Designing a minibinder against Wag31

The site on the mycobacterial cell wall synthesis protein Wag31 poses a problem of mixed chemistry. Leucine and phenylalanine side chains lie among charged residues, on a surface built from both helices and loops. A binder must cover nonpolar groups while compensating any polar groups it removes from water.

The target sequence is: MGDGELTAEDLRNVTFEKPPWGKRGYDEKSVQDFVALAARRLDGRGHLSAEDVRAVRFNKPPFGKRGFDEQQVDALLDDIAAAIADLDA

The 90-residue minibinder starts as: EVHYDDEAVAELFLKNPSKALQIIERLMVRSVSDRALIDYLQALRRGLARAGESDAASRIKHVIRIVRAGGSAEEIDDELDDIVKDLRAQ

The two are predicted to dock like this:
Amino acid sequence: MGDGELTAEDLRNVTFEKPPWGKRGYDEKSVQDFVALAARRLDGRGHLSAEDVRAVRFNKPPFGKRGFDEQQVDALLDDIAAAIADLDA
Amino acid sequence: EVHYDDEAVAELFLKNPSKALQIIERLMVRSVSDRALIDYLQALRRGLARAGESDAASRIKHVIRIVRAGGSAEEIDDELDDIVKDLRAQ
């Protein structure tokens, strides 16, 4: 939960926990790639739009992997969409 | 299933690289597999070659290899940014 504007540095330092026991989350590489592209947009170099963020779908992790916690990732996506929407305005 | 027009893809990249990069970033984040991204980049490679941009086409071929090897979206964007920068300096 950020106080103030989400920054590219915030995104580069973000970490996610594993999902609750017995659940599978989002594929780690897919989430990491998306967050890196969002950080690039916040740096003024990327091209993702707020609609791209709202439409993103992540794969399930590979067999034997648990991935990143879905609720934590979803909460960050909301913050990213808001931050990028401010840039698009 | 989407079919890409080689000439249209290359023309967009040459004339409006920001929009072309947006499309590529969308393909990186919206696809469940690399298939659509690779198809788009292959169309770009072929279209650039036909337009006489042989060096750029070879560098797109390298980008495709990065995608197939599981390279990061940031690595792919960095390579594409460099290609665009060099084309604009011509």

All structures here are predicted, and the binding outcomes come from scoring their interfaces, not from measurement. Initially, binder helix 2 lies against target F34, L37, H47, L48 and D52, while helix 5 meets target D33, L37 and R40. Each round modifies the working design, the best so far, and is compared with it. Residues belong to the binder unless marked as the target's.

1. D77A, in helix 5, improves predicted binding and enters the working design. Alanine gives up the salt bridge to target R40 but still rests against that residue, and E25 gains contact with target L48. With other binder acids already near target R40, this carboxylate may cost more to desolvate than it returns.

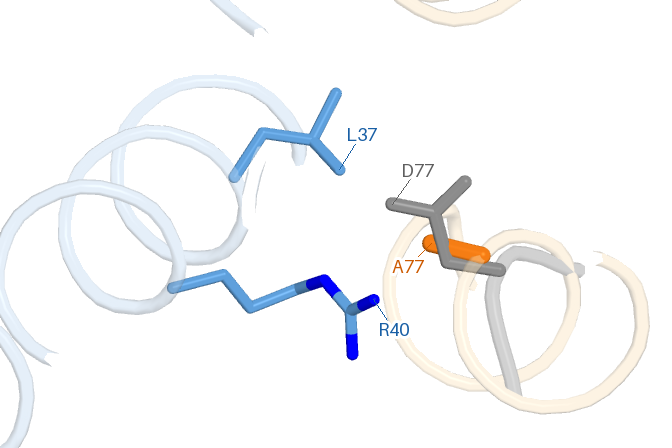
D77A beside target L37 and R40, with the old side chain gray, the new one orange and target residues blue. The close-ups each come from a single predicted structure, whose polar contacts are dashed; the text counts only contacts that most of the models share.

2. E25A, in helix 2, is inferior by the score and is dropped. Glutamate lies against target L37, H47 and L48 and hydrogen-bonds to the target H47 backbone, whereas alanine touches only target L48. Both reach and a hydrogen-bond acceptor probably matter here.

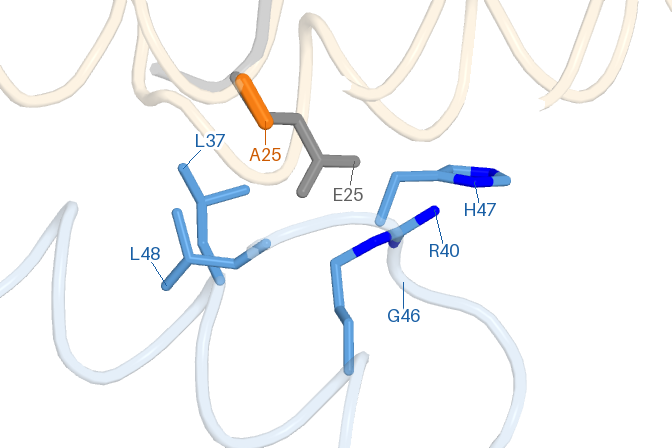
E25A with target L37, H47 and L48.

3. R35E/A77D reduces predicted binding, so A77 stays. Position 35, in helix 3, has no lasting target contact in either form. Aspartate 77 restores the salt bridge to target R40 while E25 loses target L48, mirroring round 1 and suggesting again that this ion pair brings no net benefit.

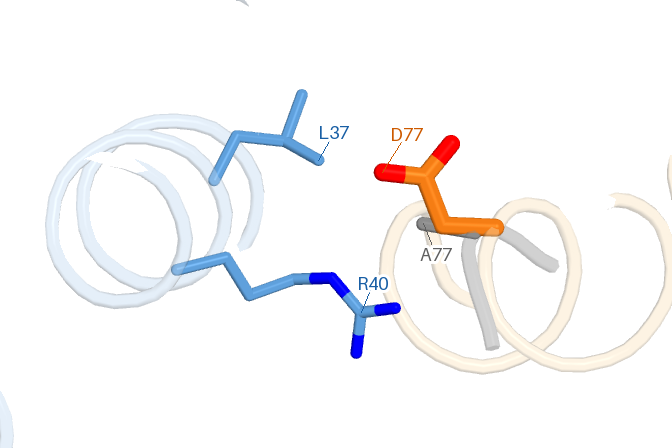
A77D next to target L37 and R40.

4. R26N/A77W is far inferior by the score and is set aside. In helix 2, asparagine loses the arginine's salt bridge to target D52. Tryptophan reaches target L37 as well as R40, but L21 and Q22 lose interactions with target H47, even as S18 gains one. The missing ion pair, crowding by the indole, or both could be responsible.

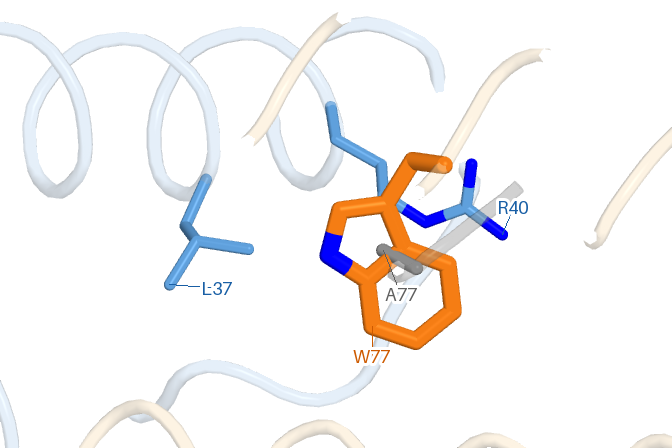
A77W alongside target L37 and R40.

5. With E74R/A77G, both in helix 5, predicted binding is greatly reduced, and neither is kept. E74 only grazes target A36 and R40, while arginine brings a positive charge near target R12. Glycine loses most of the contact with target R40. Charge repulsion and a less stable helix are both plausible causes.

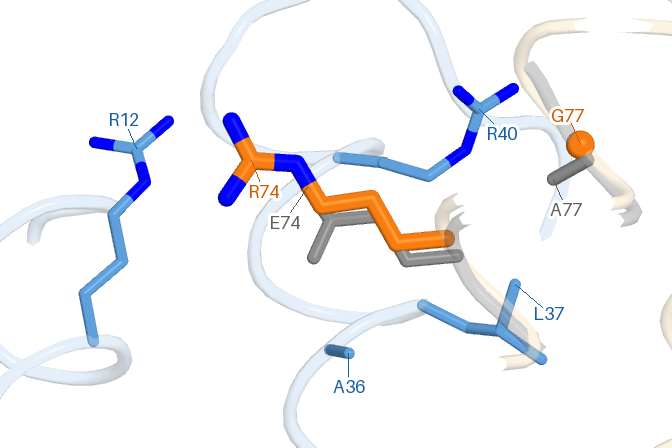
E74R/A77G with target R12, A36, L37 and R40.

6. Q22H/G70K is superior by the score and becomes the working design. In helix 2, histidine stays against target H47 but trades glutamine's hydrogen bond to that residue's backbone for one to target D52. Loop position 70 merely brushes target K29 before and after. The contacts point toward histidine, although the replacements are not tested separately.

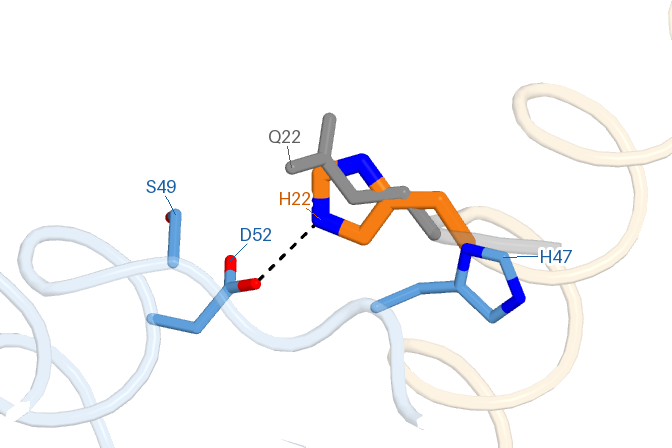
Q22H among target H47, S49 and D52.

7. L27I/R30T/V32L improves predicted binding, and all three are carried forward. In helix 2, position 27 stays off the interface, while threonine settles against target A55, which arginine hardly touched. In the following loop, leucine keeps the backbone hydrogen bond to target N59 and adds side-chain contact with target R57, F58 and N59. V29 gains a main-chain hydrogen bond with target R57, and E25 a salt bridge to target R40. A closer fit along the target loop may explain the joint gain.

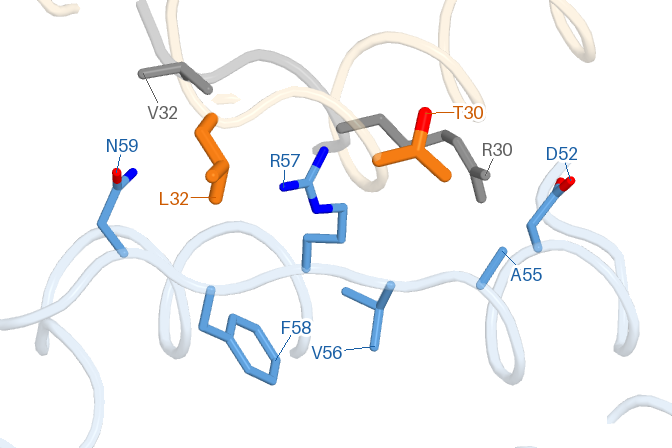
V32L and R30T with target A55, R57, F58 and N59.

8. S18Y/M28F, in helix 2, leaves predicted binding essentially unchanged and is not adopted. Tyrosine contacts target H47 more fully than serine, and phenylalanine adds target D33 to methionine's contact with target L37. The salt bridges of E25 and R26 disappear, perhaps offsetting the added aromatic surface.

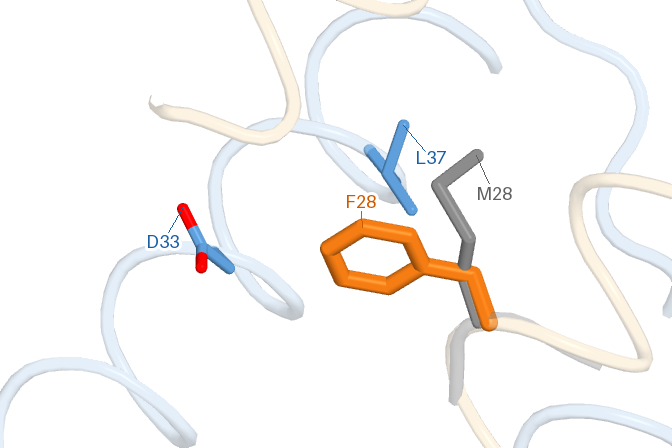
M28F beside target D33 and L37.

9. L21A/M28Q/L32M is far inferior by the score and is discarded. The binder shifts on the target: position 21, in helix 2, leaves target H47, and position 32 releases target R57 through N59. Glutamine 28 hydrogen-bonds to target D52 instead of covering target L37. The original nonpolar side chains probably help hold the binder in register, though their shares cannot be separated.

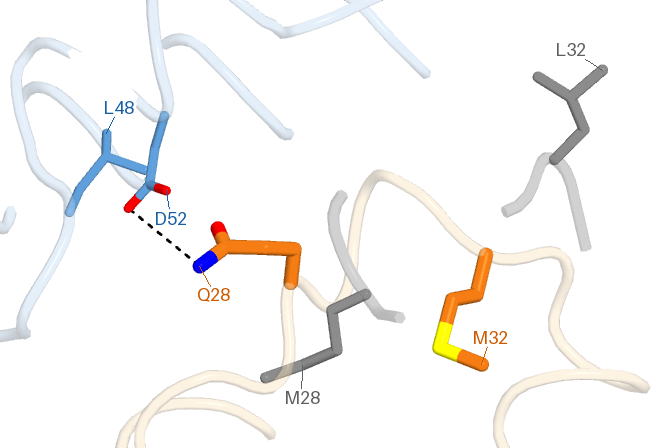
L32M and M28Q with target L48 and D52, the old binder overlaid on the new pose.

10. After D81E, in helix 5, predicted binding is about the same, so aspartate remains. The longer acid keeps the salt bridge to target R40 and exchanges a hydrogen bond to target H47 for pairing with target R45. E25 and R26 lose their salt bridges, suggesting that interactions are simply redistributed.

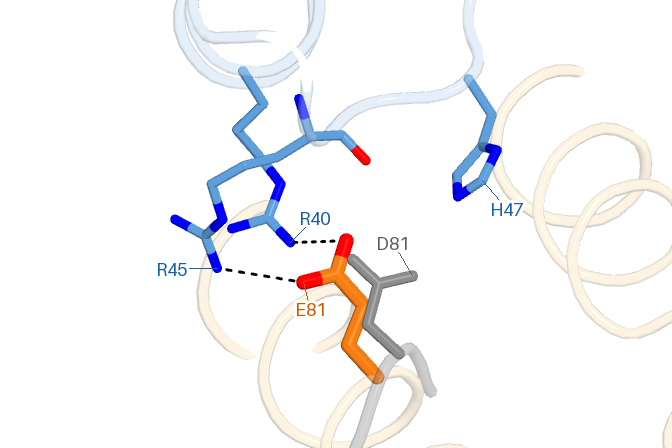
D81E among target R40, R45 and H47.

11. E1S/H62Y is roughly level by the score and is not retained. Neither the amino terminus nor position 62, in helix 4, engages the target before or after, which fits the neutral result.

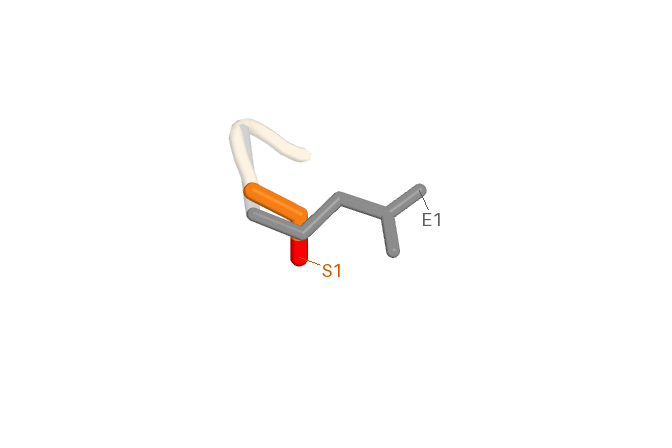
E1S, with no target residue near enough to draw.

12. L32E/D78W reduces predicted binding, and the working design stands. Glutamate forms a salt bridge with target R57 but loses leucine's hold on target F58 and N59. In helix 5, tryptophan only skims target R40, where aspartate paired with target R40 and R45. The new ion pair apparently cannot repay these combined losses.

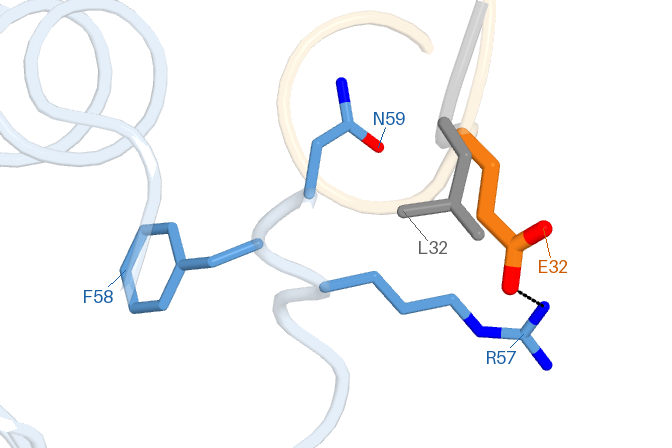
L32E with target R57, F58 and N59.

13. With L21Q/H22S, predicted binding is effectively unchanged, and the pair is not kept. Glutamine preserves leucine's contact with target H47 and adds a hydrogen bond, while serine bonds to that residue's backbone in place of histidine's bond to target D52. This patch seems to accept alternative polar arrangements.

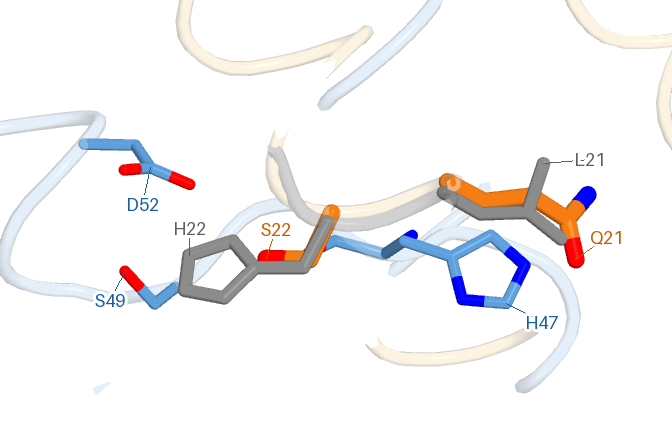
H22S and L21Q near target H47, S49 and D52.

14. E25D/A73P is greatly inferior by the score and is rejected. Aspartate still bonds to the backbone of target H47 and L48, but loses the salt bridge to target R40 and the packing against target H47. Proline, in helix 5, still contacts target D33 and L37 but lacks the amide hydrogen for alanine's backbone bond to target D33. Either loss could account for the decline.

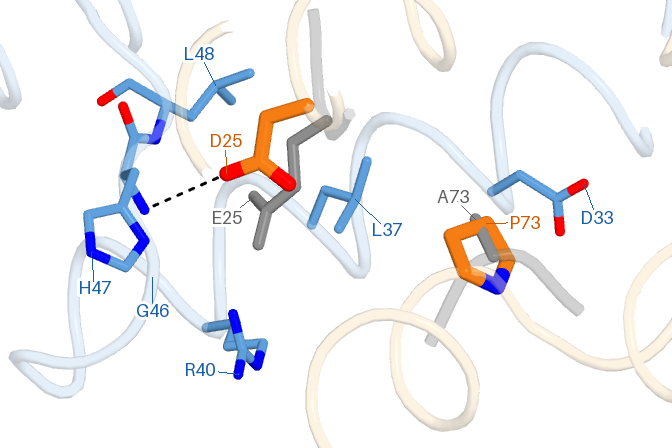
E25D/A73P with target D33, L37, R40, H47 and L48.

15. E25R/K70I sharply reduces predicted binding and is abandoned. The binder cannot be placed reliably, so no new contacts can be read. Since K70 hardly engages target K29, the likelier cause is charge reversal at position 25, which previously paired with target R40 and accepted backbone hydrogen bonds.

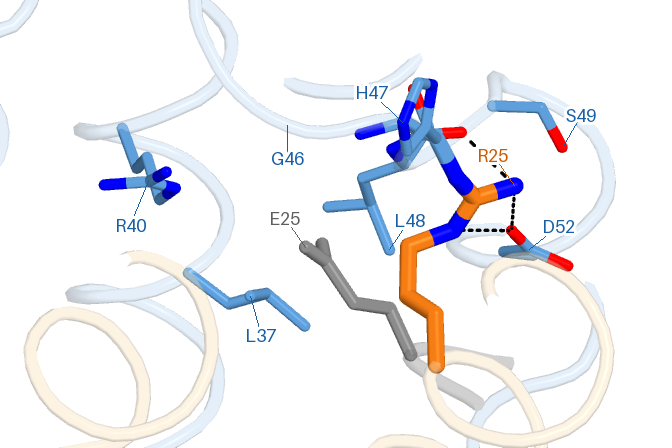
E25R with target L37, R40, H47 and L48.

16. K70R/E74D is about equal by the score and is not taken up. Position 70 remains marginal to target K29, and the acid at 74 switches its salt bridge from target R45 to target R40. Conserving both charges probably explains the tolerance.

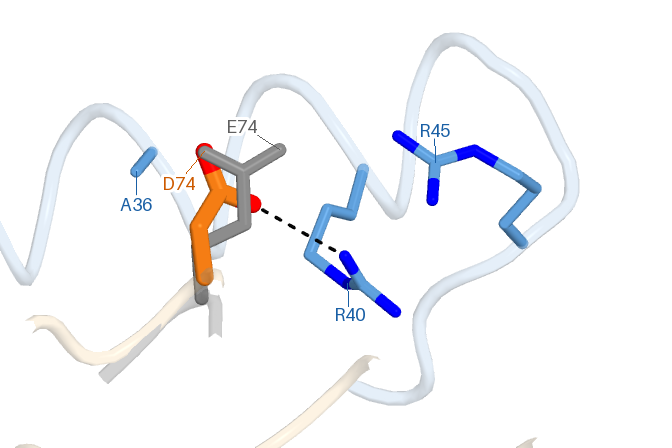
E74D near target A36, R40 and R45.

The best design overall is that of round 7. It carries Q22H/L27I/R30T/V32L/G70K/D77A, is far superior to the start by the score, and has a confidently predicted interface.

Its sequence is: EVHYDDEAVAELFLKNPSKALHIIERIMVTSLSDRALIDYLQALRRGLARAGESDAASRIKHVIRIVRAKGSAEEIADELDDIVKDLRAQ

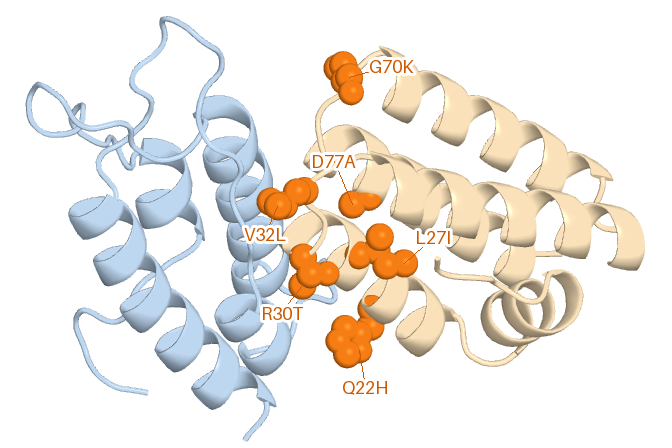
The final complex, with the target pale blue, the binder pale orange and side chains that differ from the start as orange spheres.

The predictions favor a binder with glutamate at 25, long enough to join target R40 to the backbone of target H47 and L48. Nonpolar side chains continue the interface, with M28 on target L37, V29 on target F34 and L48, and L32 along target R57 through N59, while T30 meets target A55. H22 and R26 engage target D52, although positions 21 and 22 tolerate other hydrogen-bonding residues. On helix 5, the favored pattern is alanine at 77, a free backbone amide at 73, and acids at 74, 78 and 81 facing target R40 and R45.

The predictions disfavor alanine at 25 and aspartate at 77. On the less direct evidence of combined replacements, they also argue against aspartate or arginine at 25, asparagine at 26, glutamine at 28, glutamate or methionine at 32, proline at 73, arginine at 74, glycine at 77, and tryptophan at 77 or 78.